# An antibody Fv against a Streptomyces phosphotransferase family protein

A glutamate on a helix, modelled accepting hydrogen bonds from two antibody side chains, marked the starting site on this Streptomyces phosphotransferase enzyme family protein. Nothing was measured in a laboratory: every structure and outcome was computed.

Target: MTADSALRAVVITAVPGQPLHGLAHPPEQQQHLFHQIGALAAAIHRSAAGPFPTAEGVPALAKVERHLEAARPYLNPGDEKFIRSTVARAEGVPPLDRVPTHGDFQLRNLLLDQDGSLAVIDFERSEPGPAIRDLVRLADAWATQPRLCDAFMAGYGRELTPAEEERFVIDSALDALSGIQYGTTHSDAETQDRGHRTLARLRAQDHPQ

Starting Fv: VH: EVQLVESGGGLVQPGKSLKLSCEASGFTSSATSMHWVRQAPGRGLESVAYIGGMIRQAKYADAVKGRFTVSRDNAKNLLFLQMNILKSEDTAMYYCARYHFGRDYWGQGTMVTVSS VL: DIQMTQSPSSLPASLGDRVTINCQASQDIGKAYNWYQQKPGKAPKLLIYYASNLADGVPSRFSGSGSGRDSSFTISSLESEDIGSYYCQQNDENIYTFGPGTKLEIK

This is the structural model for those sequences.
């Protein structure tokens, strides 16, 4: 009884760390941190027996259309068409397995303490889901620094499947849509801005110059 | 209109190196995975290398592991295949491809001949 | 790597024939089967994805089925433009792998 409780208590740091969001680190330290972040994500994704029996697909198009209608005043010209065409790419993509996820895995929920240990907070959105769910928000952090992505993946310890790669694009667009809508209506500028940066990045990659 | 154009093929001696390029137009390649596929004369299709889009990861066929390296330059919409320690069995037409579950894009290929 | 096998290796057929090509994977890959057509001197063209879905612009005489370790590809009524080689491919995991191909010829 108490041995397991004591082990969990020992694993959870008692000292609050600083959120990684907004901190400046030398490039080598950033790569080390992203390796640790990858290992932490992998540990979360393997924290229960899996995979879960039910594979997960993308939301139904009707649900996406409702979100687009609600978000339309906050989108840039062309975003809506881009999101529709991107979600349409889900046709024929195999369903993804479900694993335990954090549900809001991003730098603001990662704390670095004085001894270099990382902790993750705010599990309020945790639920079984595709592993890539925990990567889509974090990817903004390495968007212009591919060595950080390399370090993350090395710590994560496995390659994404082809279906995960395709769904990552689709789910990134959907997360951006959700973030723009939520951030605007709740005065969360960082969440809104991340959503806009994500859509801009995806659209630049999908359009001719 | 999406187009993929390979270049850099040619005649090389065994043991030498060659670098292939693939230029993508009509979309950027940085959001999507890209692939190299080869076909020896009179033979079937063989995947050679893969590089991820938004999550950068690379994988290789067993026959080329340790000799070939795939890379990309997202700013220029270029995909590369560095082929080292070339062997006669590497002689093939090399295609770059983008797979889109239901919609694929392929180049016309570039020929690599490895002969003494 | 997932190995793919394919039969027959060569298939002579007459116009109007129903033709079927079979593909086997070395492990269960669900419906992660694609089928490609390649005409001489051309890049491959996707016909069927996720075992049974028709790719954009592909005539309805082409169809696919299967799951697990087996998939099949059918042309319901062979037309002269269908001459070429046909490849199955797994896309369950990278590196994608192709079957050895089936050469379809008109008698």
């Amino acid at each position: 009884m108490t041995a397991d409780s004591a082990l969990r208590a020992v694993v959870i740091t008692a000292v609050p760390g600083q959120p990684l969001h907004g901190l400046a680190h030398p490039p080598e330290q950033q790569q080390h941190l992203f390796h640790q972040i990858g290992a932490l994500a992998a540990a979360i994704h393997r924290s229960a027996a899996g995979p879960f029996p039910t594979a997960e697909g993308v939301p139904a198009l009707a649900k996406v259309e409702r979100h687009l209608e609600a978000a339309r005043p906050y989108l840039n010209p062309g975003d809506e068409k881009f999101i529709r065409s991107t979600v349409a790419r889900a046709e024929g993509v195999p369903p993804l397995d479900r694993v335990p996820t954090h549900g809001d895995f991003q730098l603001r929920n990662l704390l670095l303490d004085q001894d270099g240990s990382l902790a993750v907070i705010d599990f309020e959105r945790s639920e079984p889901g595709p592993a890539i769910r925990d990567l889509v928000r974090l990817a903004d952090a390495w968007a212009t620094q591919p060595r950080l992505c390399d370090a993350f993946m090395a710590g994560y310890g496995r390659e994404l499947t082809p279906a995960e790669e395709e769904r990552f694009v689709i789910d990134s667009a959907l997360d951006a849509l959700s973030g723009i809508q939520y951030g605007t209506t709740h005065s969360d500028a960082e969440t809104q801005d991340r959503g806009h940066r994500t859509l801009a990045r995806l659209r630049a990659q999908d359009h001719p110059q | 209109e999406v187009q993929l154009v390979e270049s850099g093929g040619g005649l090389v001696q065994p043991g030498k190196s060659l670098k292939l390029s693939c230029e993508a137009s009509g979309f950027t390649s940085s959001a999507t995975s890209m692939h190299w596929v080869r076909q020896a004369p009179g033979r079937g299709l063989e995947s050679v290398a893969y590089i991820g889009g938004m999550i950068r990861q690379a994988k290789y066929a067993d026959a080329v592991k340790g000799r070939f390296t795939v890379s990309r330059d997202n700013a220029k919409n270029l995909l590369f295949l560095q082929m080292n320690i070339l062997k006669s069995e590497d002689t093939a037409m090399y295609y770059c491809a983008r797979y889109h579950f239901g919609r694929d894009y392929w180049g016309q290929g570039t020929m690599v001949t490895v002969s003494s | 790597d997932i190995q793919m096998t394919q039969s027959p290796s060569s298939l002579p057929a007459s116009l109007g024939d129903r033709v079927t090509i079979n593909c086997q994977a070395s492990q269960d890959i669900g419906k992660a089967y694609n089928w490609y057509q390649q005409k001489p001197g051309k890049a491959p063209k996707l016909l069927i994805y996720y075992a049974s879905n028709l790719a954009d612009g592909v005539p309805s005489r082409f169809s696919g089925s299967g799951s697990g370790r087996d998939s099949s590809f059918t042309i319901s009524s062979l037309e002269s433009e269908d001459i070429g080689s046909y490849y199955c491919q797994q896309n369950d995991e990278n590196i994608y792998t192709f079957g050895p191909g089936t050469k379809l010829e008109i008698k």

Numbering runs sequentially along each chain, and residues without a chain label belong to the target. The glutamate was E165, held by heavy-chain Y50 and Q57. Heavy-chain I55 lay against a largely hydrophobic patch including M153 and L160, while heavy-chain F101 covered the G92–P94 loop.

## 1. Heavy-chain T32→S and light-chain N94→G

Computationally, the binder carrying heavy-chain T32→S and light-chain N94→G bound less well than the starting design, which remained the running best. Serine in CDR-H1 grazed R89 as threonine had, while glycine in CDR-L3 traded faint contacts with L160 and P162 for one with E159. These small changes did not explain the loss.

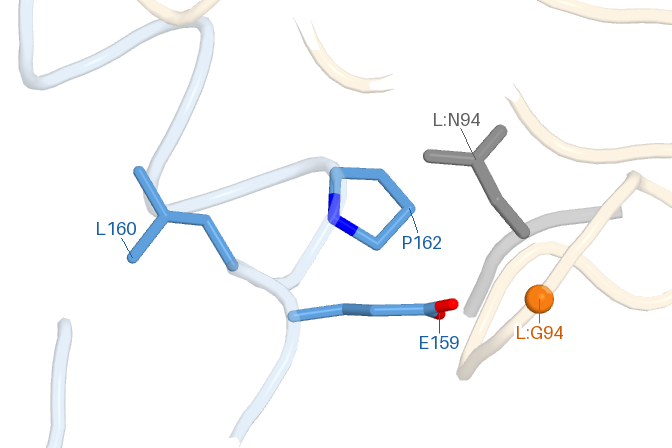
Light-chain N94→G near E159, L160 and P162, with the old side chain gray, the new one orange and target residues blue. The close-ups each come from a single predicted structure, whose polar contacts are dashed; the text goes by what most predictions agree on, which may be fewer bonds.

## 2. Heavy-chain A31→G and H100→R

The predicted outcome for heavy-chain A31→G and H100→R was a large gain, making this variant the running best. In CDR-H3, histidine's hydrogen bond to E166 gave way to arginine lying against V169. Glycine in CDR-H1 only brushed Q205.

The pose shifted: heavy-chain T28 formed a backbone-to-backbone hydrogen bond with A204, heavy-chain T32 met Q205, and heavy-chain R98 no longer sat close to the like-charged R89. The new seating probably mattered, though neither edit could be credited alone.

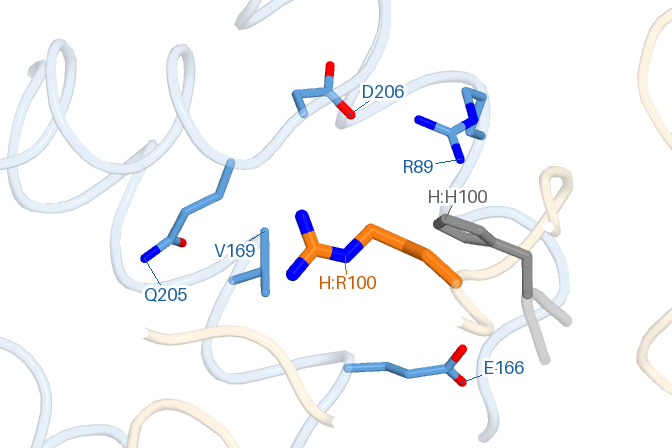
Heavy-chain H100→R with R89, E166, V169, Q205 and D206.

## 3. Heavy-chain G31→Y and F101→N

Introducing heavy-chain G31→Y and F101→N sharply lowered predicted binding, and no reliable pose emerged. The phenylalanine had nestled among R89, A90, V93, E166 and I170, a largely nonpolar surface that small, polar asparagine would cover poorly. Tyrosine may also have crowded CDR-H1 near Q205.

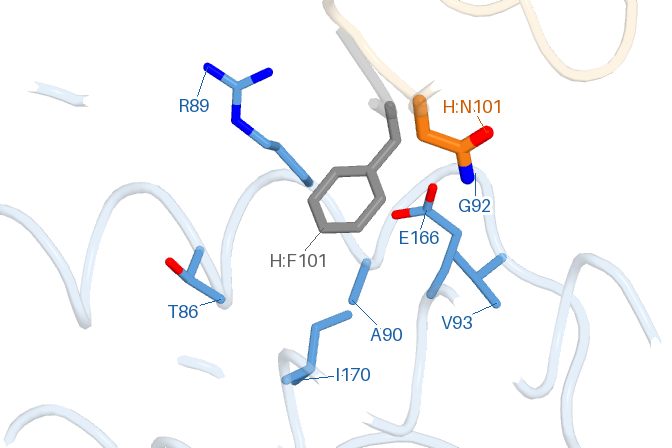
Heavy-chain F101→N with T86, R89, A90, V93, E166 and I170.

## 4. Heavy-chain F27→W and light-chain Y50→H

With heavy-chain F27→W and light-chain Y50→H, the binder was expected to bind less strongly. The CDR-L2 tyrosine had spanned G92, V93 and P94 and hydrogen-bonded to E166; histidine, perhaps too short, retained only P94. Tryptophan made firmer contact with D206, but neighboring CDR-H1 contacts with Q205 disappeared.

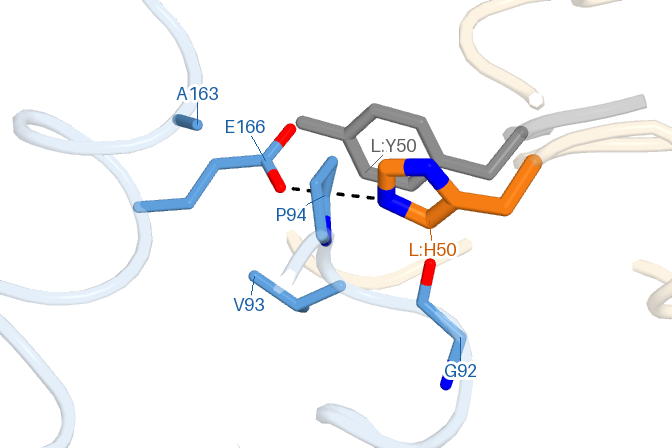
Light-chain Y50→H with G92, V93, P94 and E166.

## 5. Heavy-chain T32→L and R100→Y

In the model, the binder carrying heavy-chain T32→L and R100→Y compared very unfavorably with the running best. Leucine lost threonine's contact with Q205, and tyrosine merely skimmed R89 where arginine had rested on V169. Heavy-chain F101 also lost R89, A90 and its backbone hydrogen bond to E166, suggesting that the disturbance spread along CDR-H3.

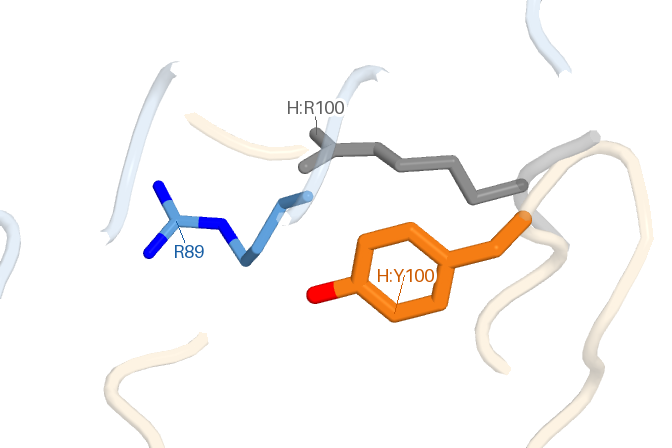
Heavy-chain R100→Y near R89, with the old binder laid onto the new pose.

## 6. Heavy-chain T28→M and Y50→F

The computed result for heavy-chain T28→M and Y50→F was a large loss, with no dependable pose. Phenylalanine lacked the CDR-H2 hydroxyl that had bonded to E165, and the longer methionine may have unsettled the backbone pairing with A204. Either could have been responsible.

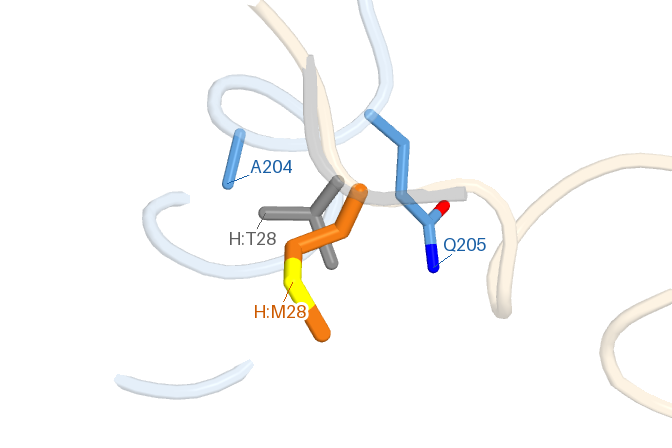
Heavy-chain T28→M near A204 and Q205, with the variant laid onto the earlier design's pose.

## 7. Heavy-chain G102→D and light-chain Y50→M

Introducing heavy-chain G102→D and light-chain Y50→M lowered predicted binding. Methionine, like histidine before it, kept only P94 and lost the hydrogen bond to E166. Aspartate reached E91 where glycine had made no lasting contact, bringing two acids together. The pose moved, and heavy-chain T28 let go of A204.

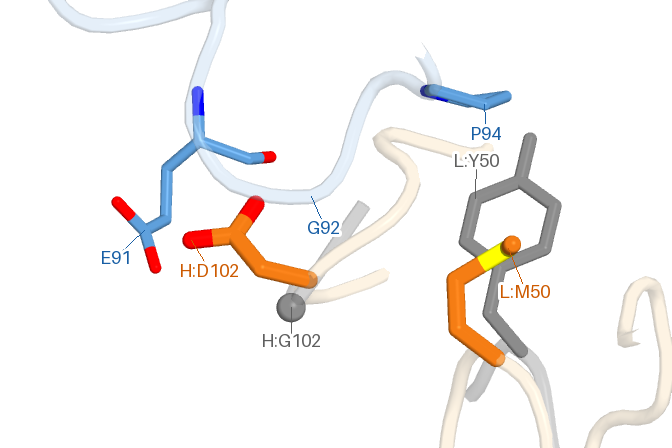
Light-chain Y50→M and heavy-chain G102→D with E91, G92 and P94, the old binder laid onto the new pose.

## 8. Heavy-chain F27→L and light-chain N91→K

Edited by heavy-chain F27→L and light-chain N91→K, the binder was predicted to bind far less strongly and had no well-defined pose. The phenylalanine had only skirted A204–D206, and the CDR-L3 asparagine only P162. Such faint contacts did not account for the result; both residues may have supported the antibody's own loops.

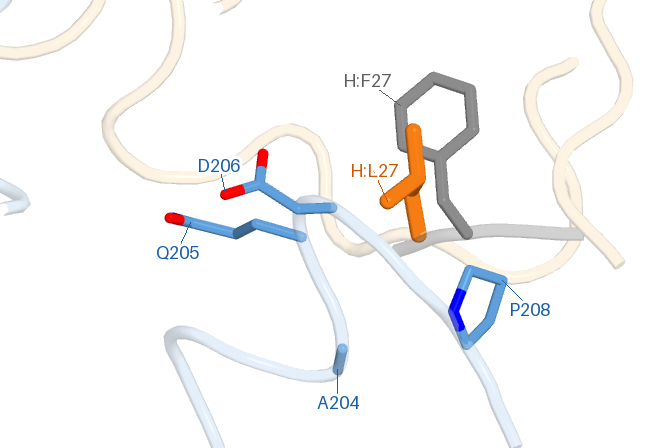
Heavy-chain F27→L with A204, Q205, D206 and P208.

## 9. Heavy-chain M54→L and light-chain Y50→W

Computationally, the binder carrying heavy-chain M54→L and light-chain Y50→W bound comparably to the running best, which was retained. Leucine stayed against F168, though a backbone hydrogen bond to W142 vanished. Tryptophan preserved all of tyrosine's contacts and added P162 and A163. A large ring able to donate a hydrogen bond to E166 seemed to suit this position.

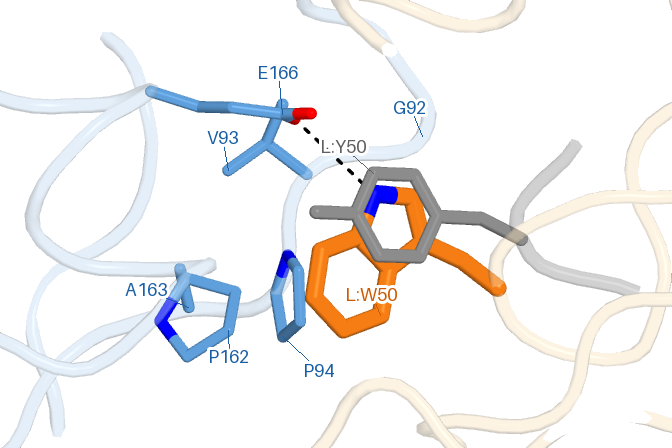
Light-chain Y50→W with G92, V93, P94, P162, A163 and E166.

## 10. Heavy-chain T28→A and S33→G

The modelled outcome for heavy-chain T28→A and S33→G was a steep loss. Alanine no longer paired with A204 and only grazed S85 and D206. Glycine gave up serine's hydrogen bond to E165, so CDR-H1 lost an anchor at each end.

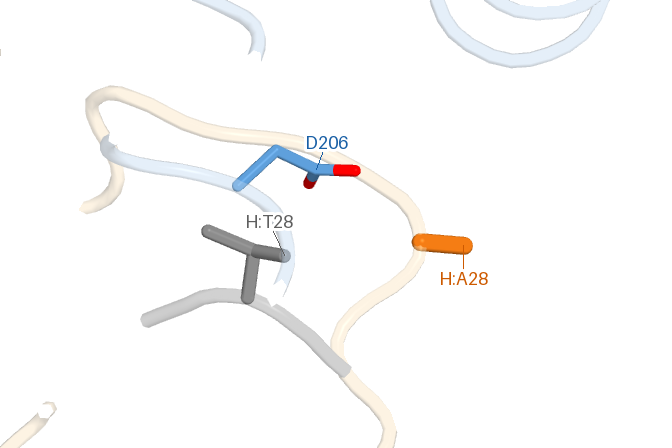
Heavy-chain T28→A near D206, with the old binder laid onto the new pose.

## 11. Heavy-chain T28→D and T32→V

Introducing heavy-chain T28→D and T32→V raised predicted binding, and this variant became the running best. Aspartate kept the backbone pairing with A204, and valine, shaped much like threonine, stayed against Q205. Heavy-chain F101 gained T86 and lost R89, while heavy-chain S30 lost a backbone hydrogen bond to Q205. The contacts offered no clear reason for the gain.

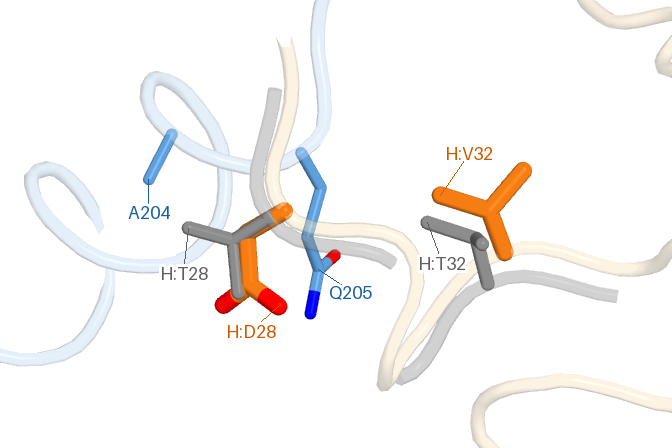
Heavy-chain T28→D and T32→V with A204 and Q205.

## 12. Heavy-chain Q57→S and light-chain A32→Y

With heavy-chain Q57→S and light-chain A32→Y, the binder was expected to hold the target less tightly. Glutamine had lain along E159 and hydrogen-bonded to both E165 and the L160 backbone; the shorter serine bonded only to E159. Tyrosine in CDR-L1 made new contacts with P94 and A163, apparently without compensating.

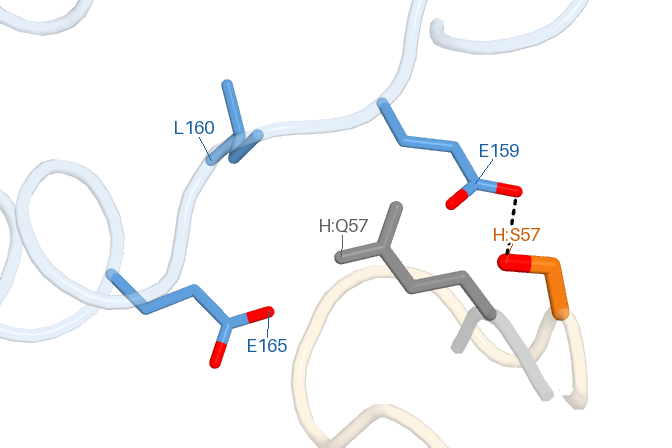
Heavy-chain Q57→S with E159, L160 and E165.

## 13. Heavy-chain Y50→D and F101→W

In the model, the binder carrying heavy-chain Y50→D and F101→W bound far less well than the running best. Aspartate lost tyrosine's hydrogen bond to E165, a carboxylate it would tend to repel. Tryptophan, possibly too bulky, left T86, A90, V169 and I170 for V93, P94 and P162. Heavy-chain R56 switched its salt bridge from D150 to E165.

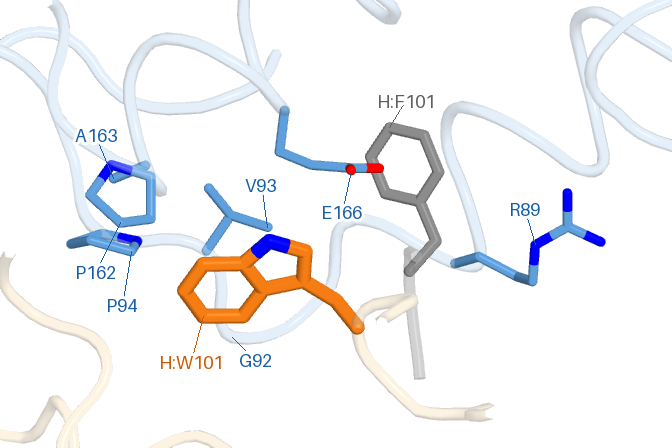
Heavy-chain F101→W with V93, P94, P162 and E166.

## 14. Heavy-chain R98→N and R100→L

The predicted outcome for heavy-chain R98→N and R100→L was a wash, leaving the running best in place. Asparagine exchanged arginine's hydrogen bond to the Q205 backbone for one to H207. Leucine touched the target only lightly, as its predecessor by then did, so neither positive charge appeared essential.

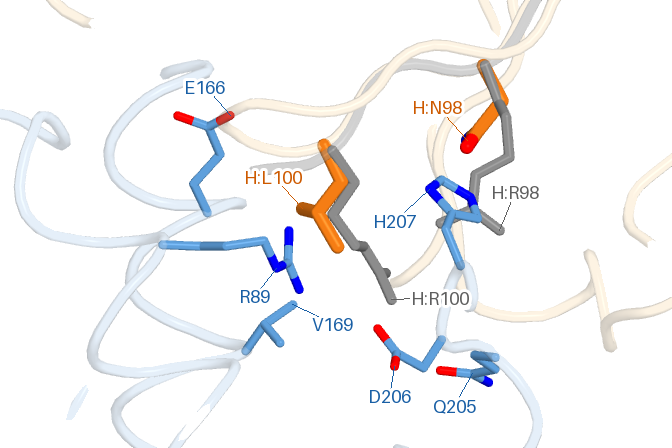
Heavy-chain R98→N and R100→L with R89, E166, V169, Q205 and H207.

## 15. Heavy-chain R98→H and Y99→F

Introducing heavy-chain R98→H and Y99→F left predicted binding about the same, and neither edit was kept. Histidine lost the hydrogen bond to the Q205 backbone, and phenylalanine lost tyrosine's glancing contact with E166. Both interactions seemed dispensable.

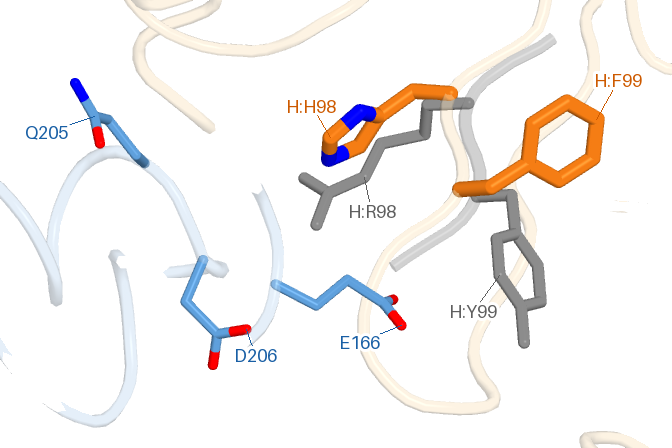
Heavy-chain R98→H and Y99→F with E166, Q205 and D206.

## What the target wants from a binder

The best design was variant 11, carrying heavy-chain T28→D, A31→G, T32→V and H100→R. Its interface was modelled confidently, and its predicted binding far exceeded that of the start.

Final Fv: VH: EVQLVESGGGLVQPGKSLKLSCEASGFDSSGVSMHWVRQAPGRGLESVAYIGGMIRQAKYADAVKGRFTVSRDNAKNLLFLQMNILKSEDTAMYYCARYRFGRDYWGQGTMVTVSS VL: DIQMTQSPSSLPASLGDRVTINCQASQDIGKAYNWYQQKPGKAPKLLIYYASNLADGVPSRFSGSGSGRDSSFTISSLESEDIGSYYCQQNDENIYTFGPGTKLEIK

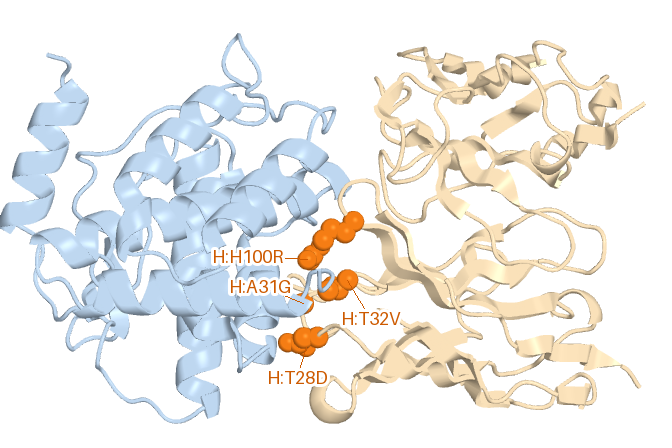
The final complex, with the target pale blue, the binder pale orange and side chains differing from the start as orange spheres.

Because edits came in pairs, each preference was an inference. The predictions favored hydrogen-bond donors around E165, supplied by heavy-chain S33, Y50 and Q57. They favored phenylalanine at heavy-chain 101, between A90 and I170, and tyrosine or tryptophan at light-chain 50, bridging the G92–P94 loop and E166.

Against A204 and Q205, they favored a short polar residue at heavy-chain 28 and a small β-branched one at heavy-chain 32, with glycine retained just before it. Heavy-chain M54 and I55 supplied nonpolar contact with F168, M153 and L160, while heavy-chain R56 and K59 paired with D150 and E159. Heavy-chain 98 and 99 appeared tolerant, and heavy-chain 100 accepted arginine or leucine.

The predictions argued against removing donors around E165, replacing heavy-chain F27 or F101, shrinking light-chain Y50, or pulling CDR-H1 away from A204 and Q205.